A tyrosine, with a second tyrosine beside it, stands out among the charged side chains on a helical face of tubulin-specific chaperone A, a protein that assists tubulin folding. This face is the target for a 65-residue minibinder with two helices.

Target sequence: MSSTAELIKQCKVKTASVKRLHKEFLYYEKERDREQARVDKMKADNADASDLKQAENVLQESAMMIPQTRQRLEAAVAELQSFVSENEEDVKDTEELTAAKEMLAEIEKLFK

Starting binder: DEEEEIDEEEEILLEEIIDLLNQIEFLFRRLRMALRQGDRAEVIQVIQQIRFLFFELRDVADELP

The two are predicted to dock like this:
Amino acid sequence: MSSTAELIKQCKVKTASVKRLHKEFLYYEKERDREQARVDKMKADNADASDLKQAENVLQESAMMIPQTRQRLEAAVAELQSFVSENEEDVKDTEELTAAKEMLAEIEKLFK
Amino acid sequence: DEEEEIDEEEEILLEEIIDLLNQIEFLFRRLRMALRQGDRAEVIQVIQQIRFLFFELRDVADELP
């Protein structure tokens, strides 16, 4: 049996995890775009083949982080959604619940 | 079962720390490669990525009990 204080802590931690993963997802999207532009410029400049291969490896790694981070974000969102559905009445009128709902609404816009 | 719930929240935070550390470790290897190649732009970019992940790491650590 969880106390109200423990439910509020769970709400806060789960919300924070969604926020961090959301920031990481957006960060890797920007990094992928930067690395793509770098690869494109190196191709246009006829850069050394070894240097181009290294840049392409970096681009591929950045691109791989996006689906991995998205998957973690989606899992964290699902856990937060389930938590809110199950415990909303027990944490009603808290700042932590409000923050959780706001974060979920923001993410919903992202994945539509 | 209060002990299990407290352990669960701490476990979530510790797992995030480990994941961030694994990402940072990979970036250090990438940084050393960029330095050996003399690729200044890549060095700067990797350092910025490491900085971002250290800020994320600090944020998680601040939530530990």

All structures and binding outcomes here are computed predictions, and none has been measured. Every change is in the binder, and each mutant is built from and compared with the incumbent, the best design so far.

What does Ile12Thr/Phe26Tyr/Met33Leu, all in helix 1, do to the starting design?

Result: Predicted binding is weaker, and the start remains the incumbent. Ile12 only grazes the target, while Phe26 and Met33 lie against target Glu61 and Gln54. The mutant cannot be placed reliably, so its contacts offer no explanation.

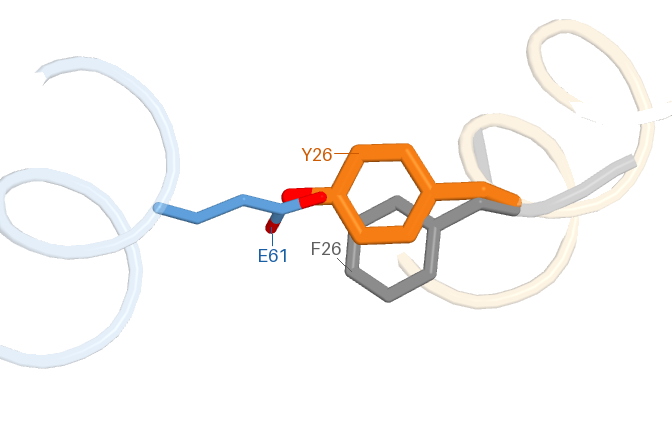
Phe26Tyr near target Glu61, overlaid on the earlier pose, with the old side chain gray, the new one orange and the target blue. These views use one predicted model apiece and draw its polar contacts as dashes; the text follows the consensus of the predictions, so the two can differ.

How does Gln49Phe, in helix 2, fare?

Result: Predicted binding is far stronger, and this mutant becomes the incumbent. Gln49 touches target Tyr27 and hydrogen-bonds to Glu31. Phenylalanine gives up that bond but rests against both residues and reaches target Tyr28 too. An aromatic ring probably suits the tyrosine pair better than a polar amide does.

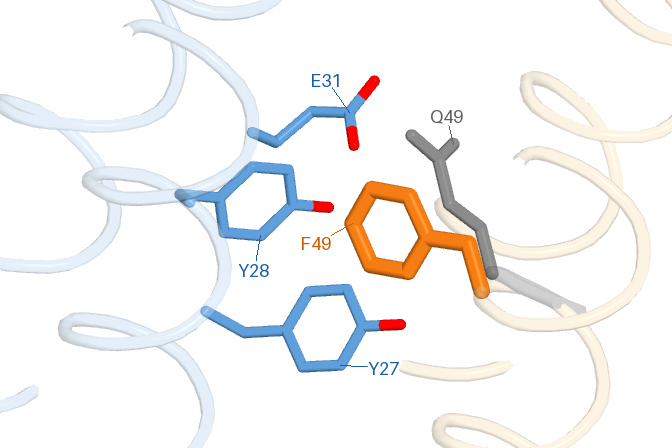
Gln49Phe with target Tyr27, Tyr28 and Glu31.

What happens with Gln23Arg in helix 1?

Result: The incumbent stays, as predicted binding weakens. Like glutamine, arginine hydrogen-bonds to target Tyr28 and touches Met65. It adds a salt bridge to target Glu24 but also approaches Arg72, and that repulsion may outweigh the gain.

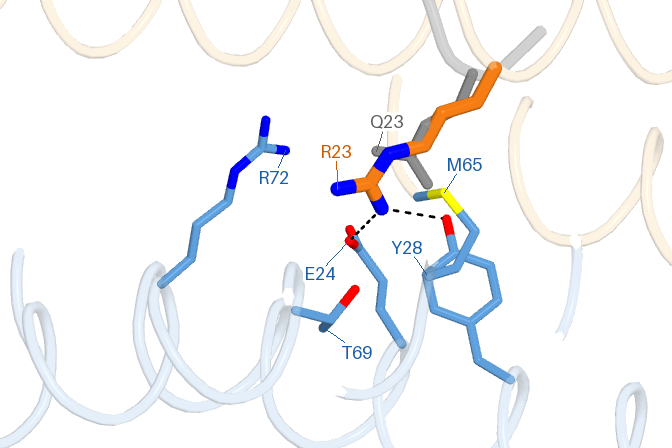
Gln23Arg with target Glu24, Tyr28, Met65 and Arg72.

How does Asp19Met/Phe49Arg/Asp59His, spanning both helices, compare?

Result: Predicted binding is far weaker, with no dependable model of the complex. The changes remove Asp19's salt bridge to target Arg72 and the ring beside the tyrosines, either of which could be costly. Asp59 makes only marginal contact in the incumbent.

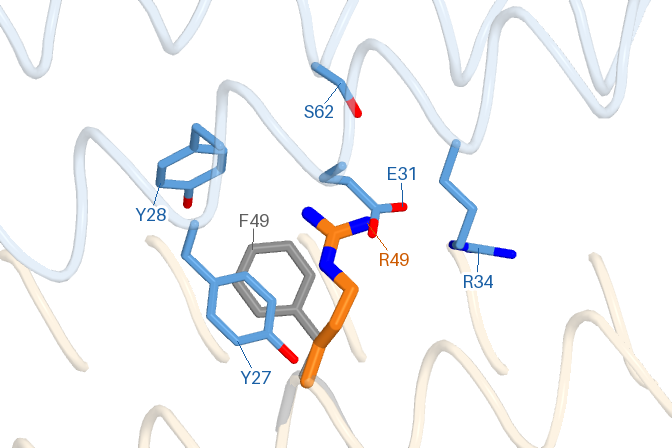
Phe49Arg overlaid on the earlier pose, with target Tyr27, Tyr28 and Glu31.

What comes of Asp7Leu/Ile12Gln, early in helix 1?

Result: Stronger predicted binding makes this the incumbent. Position 7 has no lasting target contact as either residue. Ile12 leans on target Val13, whereas Gln12 just brushes Ser17 and Glu79. Elsewhere, binder Glu5 and Gln45 gain hydrogen bonds to target Gln10 and Glu31, but other contacts vanish, leaving no clear explanation.

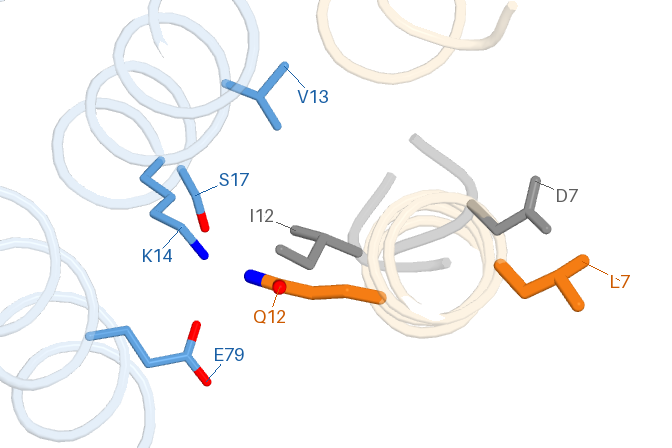
Ile12Gln and Asp7Leu with target Val13, Lys14, Ser17 and Glu79.

What is the effect of Arg36Glu, near the end of helix 1?

Result: Predicted binding is about the same, and the change is not kept. Arg36 skims target Gln54, and glutamate makes no consistent contact. The position seems too peripheral for its charge to matter much.

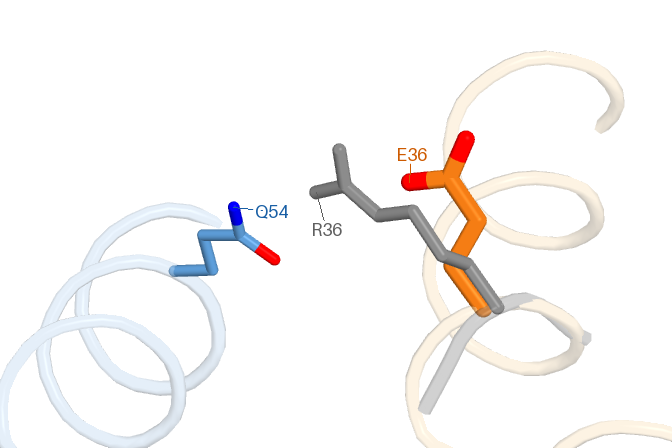
Arg36Glu with target Gln54.

How does helix 2 take Phe49Trp/Phe52Trp?

Result: The mutant is predicted to bind far more weakly and has no trustworthy placement. In the incumbent, Phe49 meets both target tyrosines, and Phe52 lies against target Lys23, Glu24 and Tyr27. Tryptophan is also aromatic, but its larger ring may not fit at one or both positions.

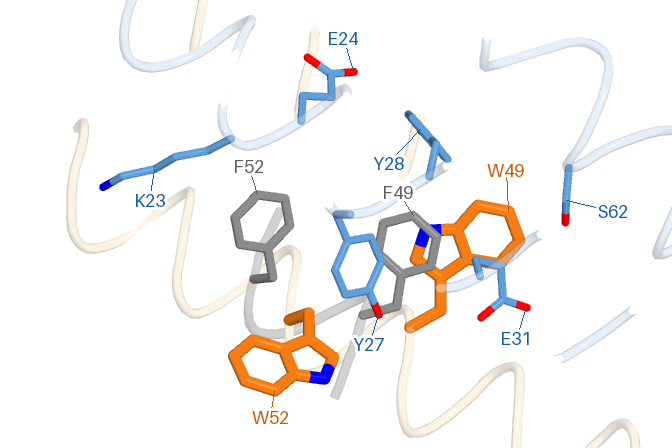
Phe49Trp and Phe52Trp with target Lys23, Glu24, Tyr27, Tyr28 and Glu31.

What about Glu9Met/Ala41Phe/Asp59Glu, across both helices?

Result: Predicted binding is stronger, and all three changes enter the incumbent. Glu9 touches target Val13 but sits near the like-charged Glu6. Methionine removes that pairing and settles against target Lys9, Gln10 and Val13, plausibly a better use of this partly nonpolar patch. Phe41 only grazes target Arg34, and Glu59 keeps the aspartate's salt bridge to Arg20. No change is tested separately, so the credit belongs to the set.

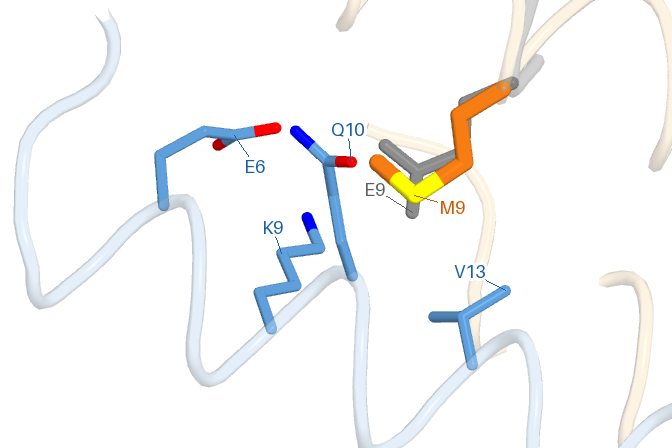
Glu9Met with target Glu6, Lys9, Gln10 and Val13.

Where does Phe28Ile/Glu63Met, one change in each helix, lead?

Result: It leads to far weaker predicted binding. Position 28 stays clear of the target. Met63 keeps the glutamate's contact with target Val13 and adds Ala16, but cannot form its salt bridge to Arg20, and binder Glu59 loses its own bridge there. That arginine probably favors acidic partners, though Phe28Ile could also affect the binder's fold.

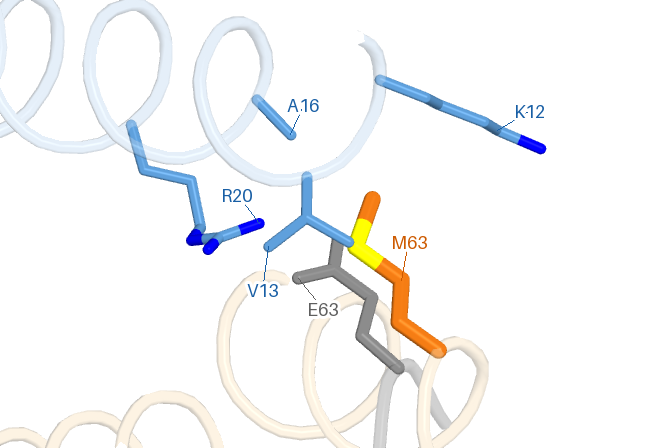
Glu63Met with target Val13, Ala16 and Arg20.

How does Gln37Asp/Phe49Arg/Glu63Arg, again in both helices, perform?

Result: Predicted binding falls sharply, and the pose is uncertain. Gln37 hydrogen-bonds to target Arg38 and Gln54 in the incumbent. The mutant alters that residue, removes the ring at 49 and puts a positive charge where Glu63 pairs with target Arg20. Any of these could be responsible.

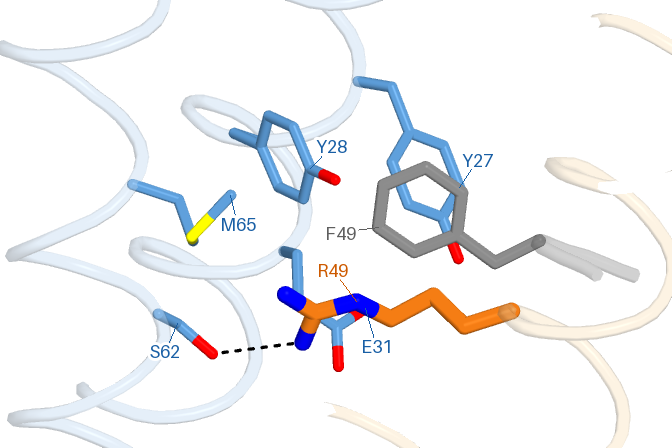
Phe49Arg with target Tyr27, Tyr28 and Glu31.

What does Asp39Asn/Glu42Arg do in the loop and early helix 2?

Result: Predicted binding is much weaker. Asn39 loses the aspartate's salt bridge to target Arg38. Arg42 gains bridges to target Glu31 and Glu35, but it repels Arg34, which Glu42 attracts. The new pairings apparently do not make up for those lost with the target's arginines.

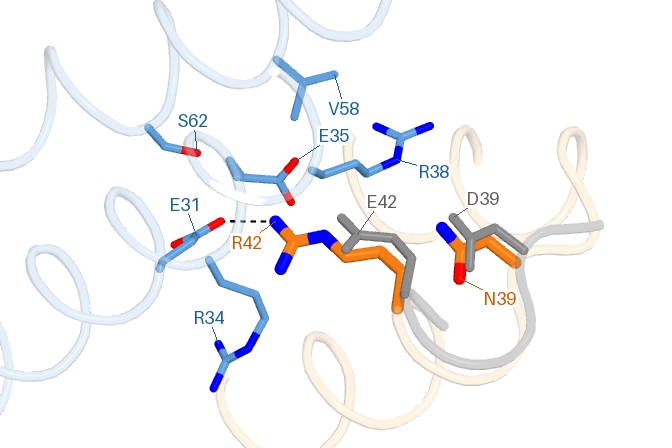
Glu42Arg and Asp39Asn with target Glu31, Arg34, Glu35 and Arg38.

What follows from Leu20Ile/Glu42Asp/Glu63Pro, spread over both helices?

Result: Weaker binding is predicted. Ile20 gains contact with target Arg20. The shorter Asp42 still bridges to target Arg34, but loses touch with Arg38 and lies near Glu31 as well as Glu35. Pro63, a poor helix former, gives up target Val13 and Arg20. Either helix 2 change might account for the decline.

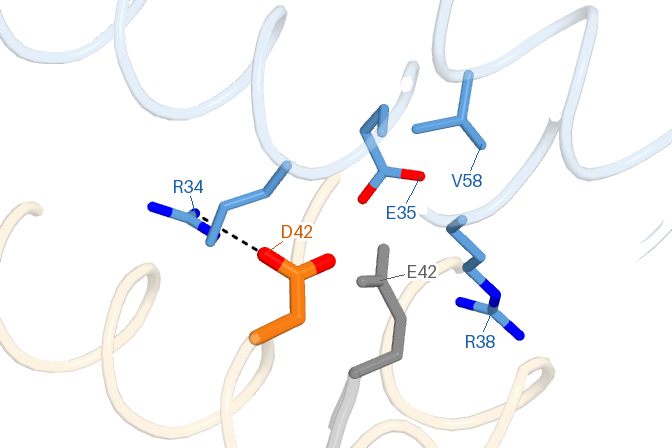
Glu42Asp with target Arg34, Glu35 and Arg38.

How does Gln23Arg behave in the present incumbent?

Result: Here predicted binding is far weaker. Gln23 now hydrogen-bonds to target Glu24 and Tyr28 and rests against Met65. Arginine again bridges to Glu24 and approaches Arg72, this time losing the Met65 contact. Both tests suggest that a neutral amide better suits this spot between opposite charges.

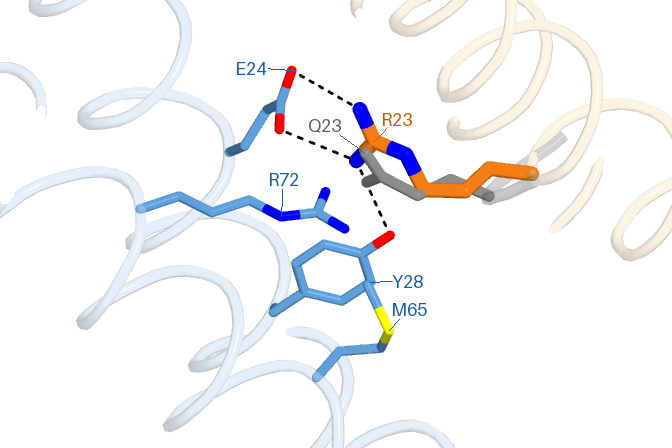
Gln23Arg with target Glu24, Tyr28, Met65 and Arg72.

What happens with Leu13Lys/Glu16Gln in helix 1, together with Phe49Trp?

Result: Predicted binding drops steeply, and no reliable pose emerges. Leu13 touches target Val13 in the incumbent, while Glu16 hydrogen-bonds to Ser17 and bridges to Arg20. Charging the first, neutralizing the second and enlarging the ring at 49 are all plausible causes.

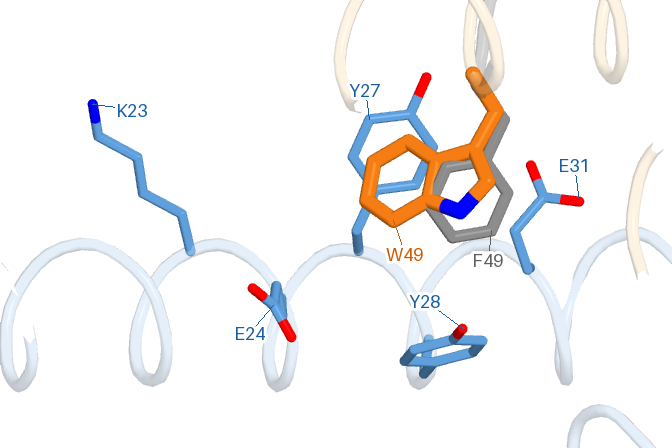
Phe49Trp overlaid on the earlier pose, with target Tyr27, Tyr28 and Glu31.

How does Glu16Lys/Glu42Lys, a charge reversal in each helix, fare?

Result: The model predicts far weaker binding and cannot settle on a pose. The two glutamates pair with target Arg20 and Arg34, respectively, so lysines would probably replace attraction with repulsion at both places.

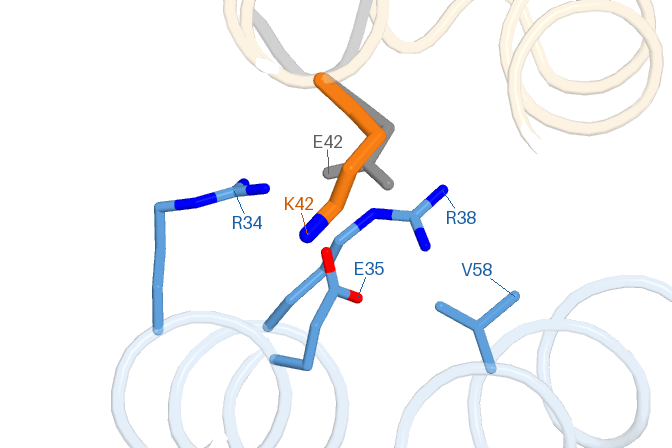
Glu42Lys overlaid on the earlier pose, with target Arg34, Glu35 and Arg38.

What about Gln23Arg/Glu42Arg, an arginine in each helix?

Result: Predicted binding is far weaker. Arg23 bridges to target Glu24 and sits near Arg72, but loses Tyr28 and Met65. Arg42 lies against target Val58, without the glutamate's bridge to Arg34. Because Gln23Arg alone already causes a large decline, the share due to Glu42Arg is unclear.

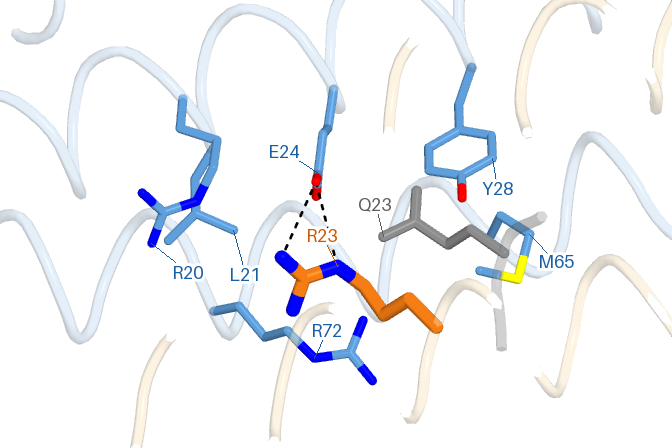
Gln23Arg with target Glu24, Tyr28, Met65 and Arg72.

What does the loop change Asp39Asn do alone?

Result: Predicted binding weakens. Asparagine is about the size of aspartate but uncharged, and the salt bridge to target Arg38 fades to a glancing contact. Binder Glu42 also loses touch with that arginine. This points to the negative charge as what matters at 39.

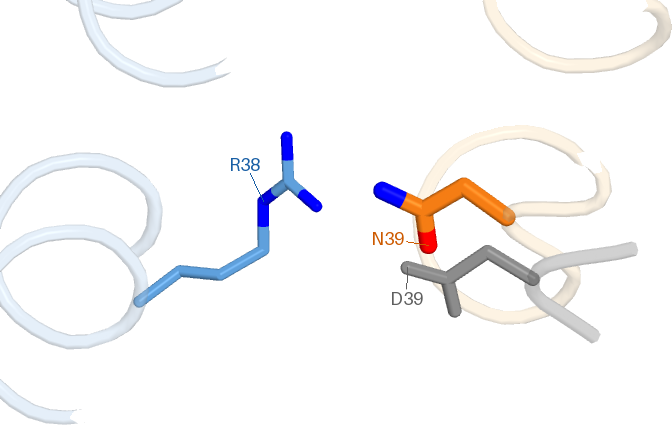
Asp39Asn with target Arg38.

What is the effect of Glu8Pro/Glu11Gln in helix 1, with Gln48Asn in helix 2?

Result: Far weaker binding is predicted. Positions 8 and 11 have no stable target contact, and 48 only skims target Tyr27, before and after, so their contacts explain little. Proline may distort the start of helix 1, which would fit binder Glu2 losing its contacts with target Ser2 and Ser3.

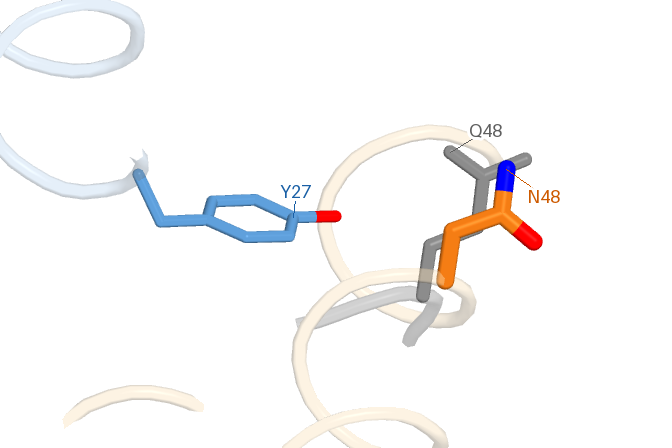
Gln48Asn with target Tyr27.

How does Phe54Ser, in helix 2, compare?

Result: Predicted binding is essentially unchanged, and the incumbent stays. Neither side chain engages the target, which probably explains why so large a change in size matters so little.

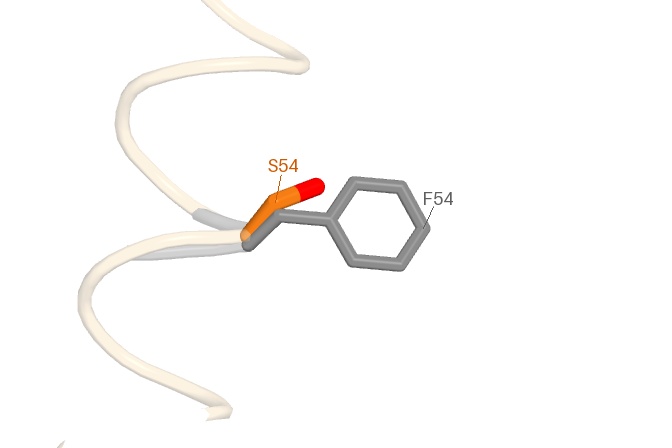
Phe54Ser, with no target residue near enough to draw.

The best design overall carries Asp7Leu/Glu9Met/Ile12Gln/Ala41Phe/Gln49Phe/Asp59Glu. Its predicted binding is far stronger than that of the start, and its interface is modelled with confidence.

Final binder: DEEEEILEMEEQLLEEIIDLLNQIEFLFRRLRMALRQGDRFEVIQVIQFIRFLFFELREVADELP

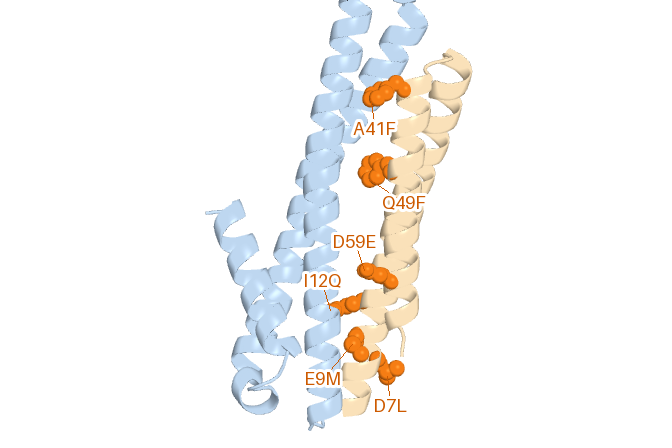
The final complex, target pale blue and binder pale orange, with side chains that differ from the start as orange spheres.

The predictions favor an aromatic center flanked by acidic side chains. The clearest gain is phenylalanine at binder position 49, against target Tyr27 and Tyr28, with Phe52 alongside. Neutral Gln23 suits the space between target Glu24 and Arg72, and Asp39 supplies a negative charge for target Arg38.

Other preferences are less certain because they come from combined changes. The favored design offers Glu16, Glu59 and Glu63 to target Arg20, Asp19 to Arg72 and Glu42 to Arg34. It also covers target Val13 with the nonpolar Met9 and Leu13. Binder positions 36 and 54 tolerate the changes tried.

The predictions argue against arginine at 23 and against neutralizing Asp39. More tentatively, they disfavor tryptophan or arginine at 49, proline in the helices, and positive charges facing the target's arginines.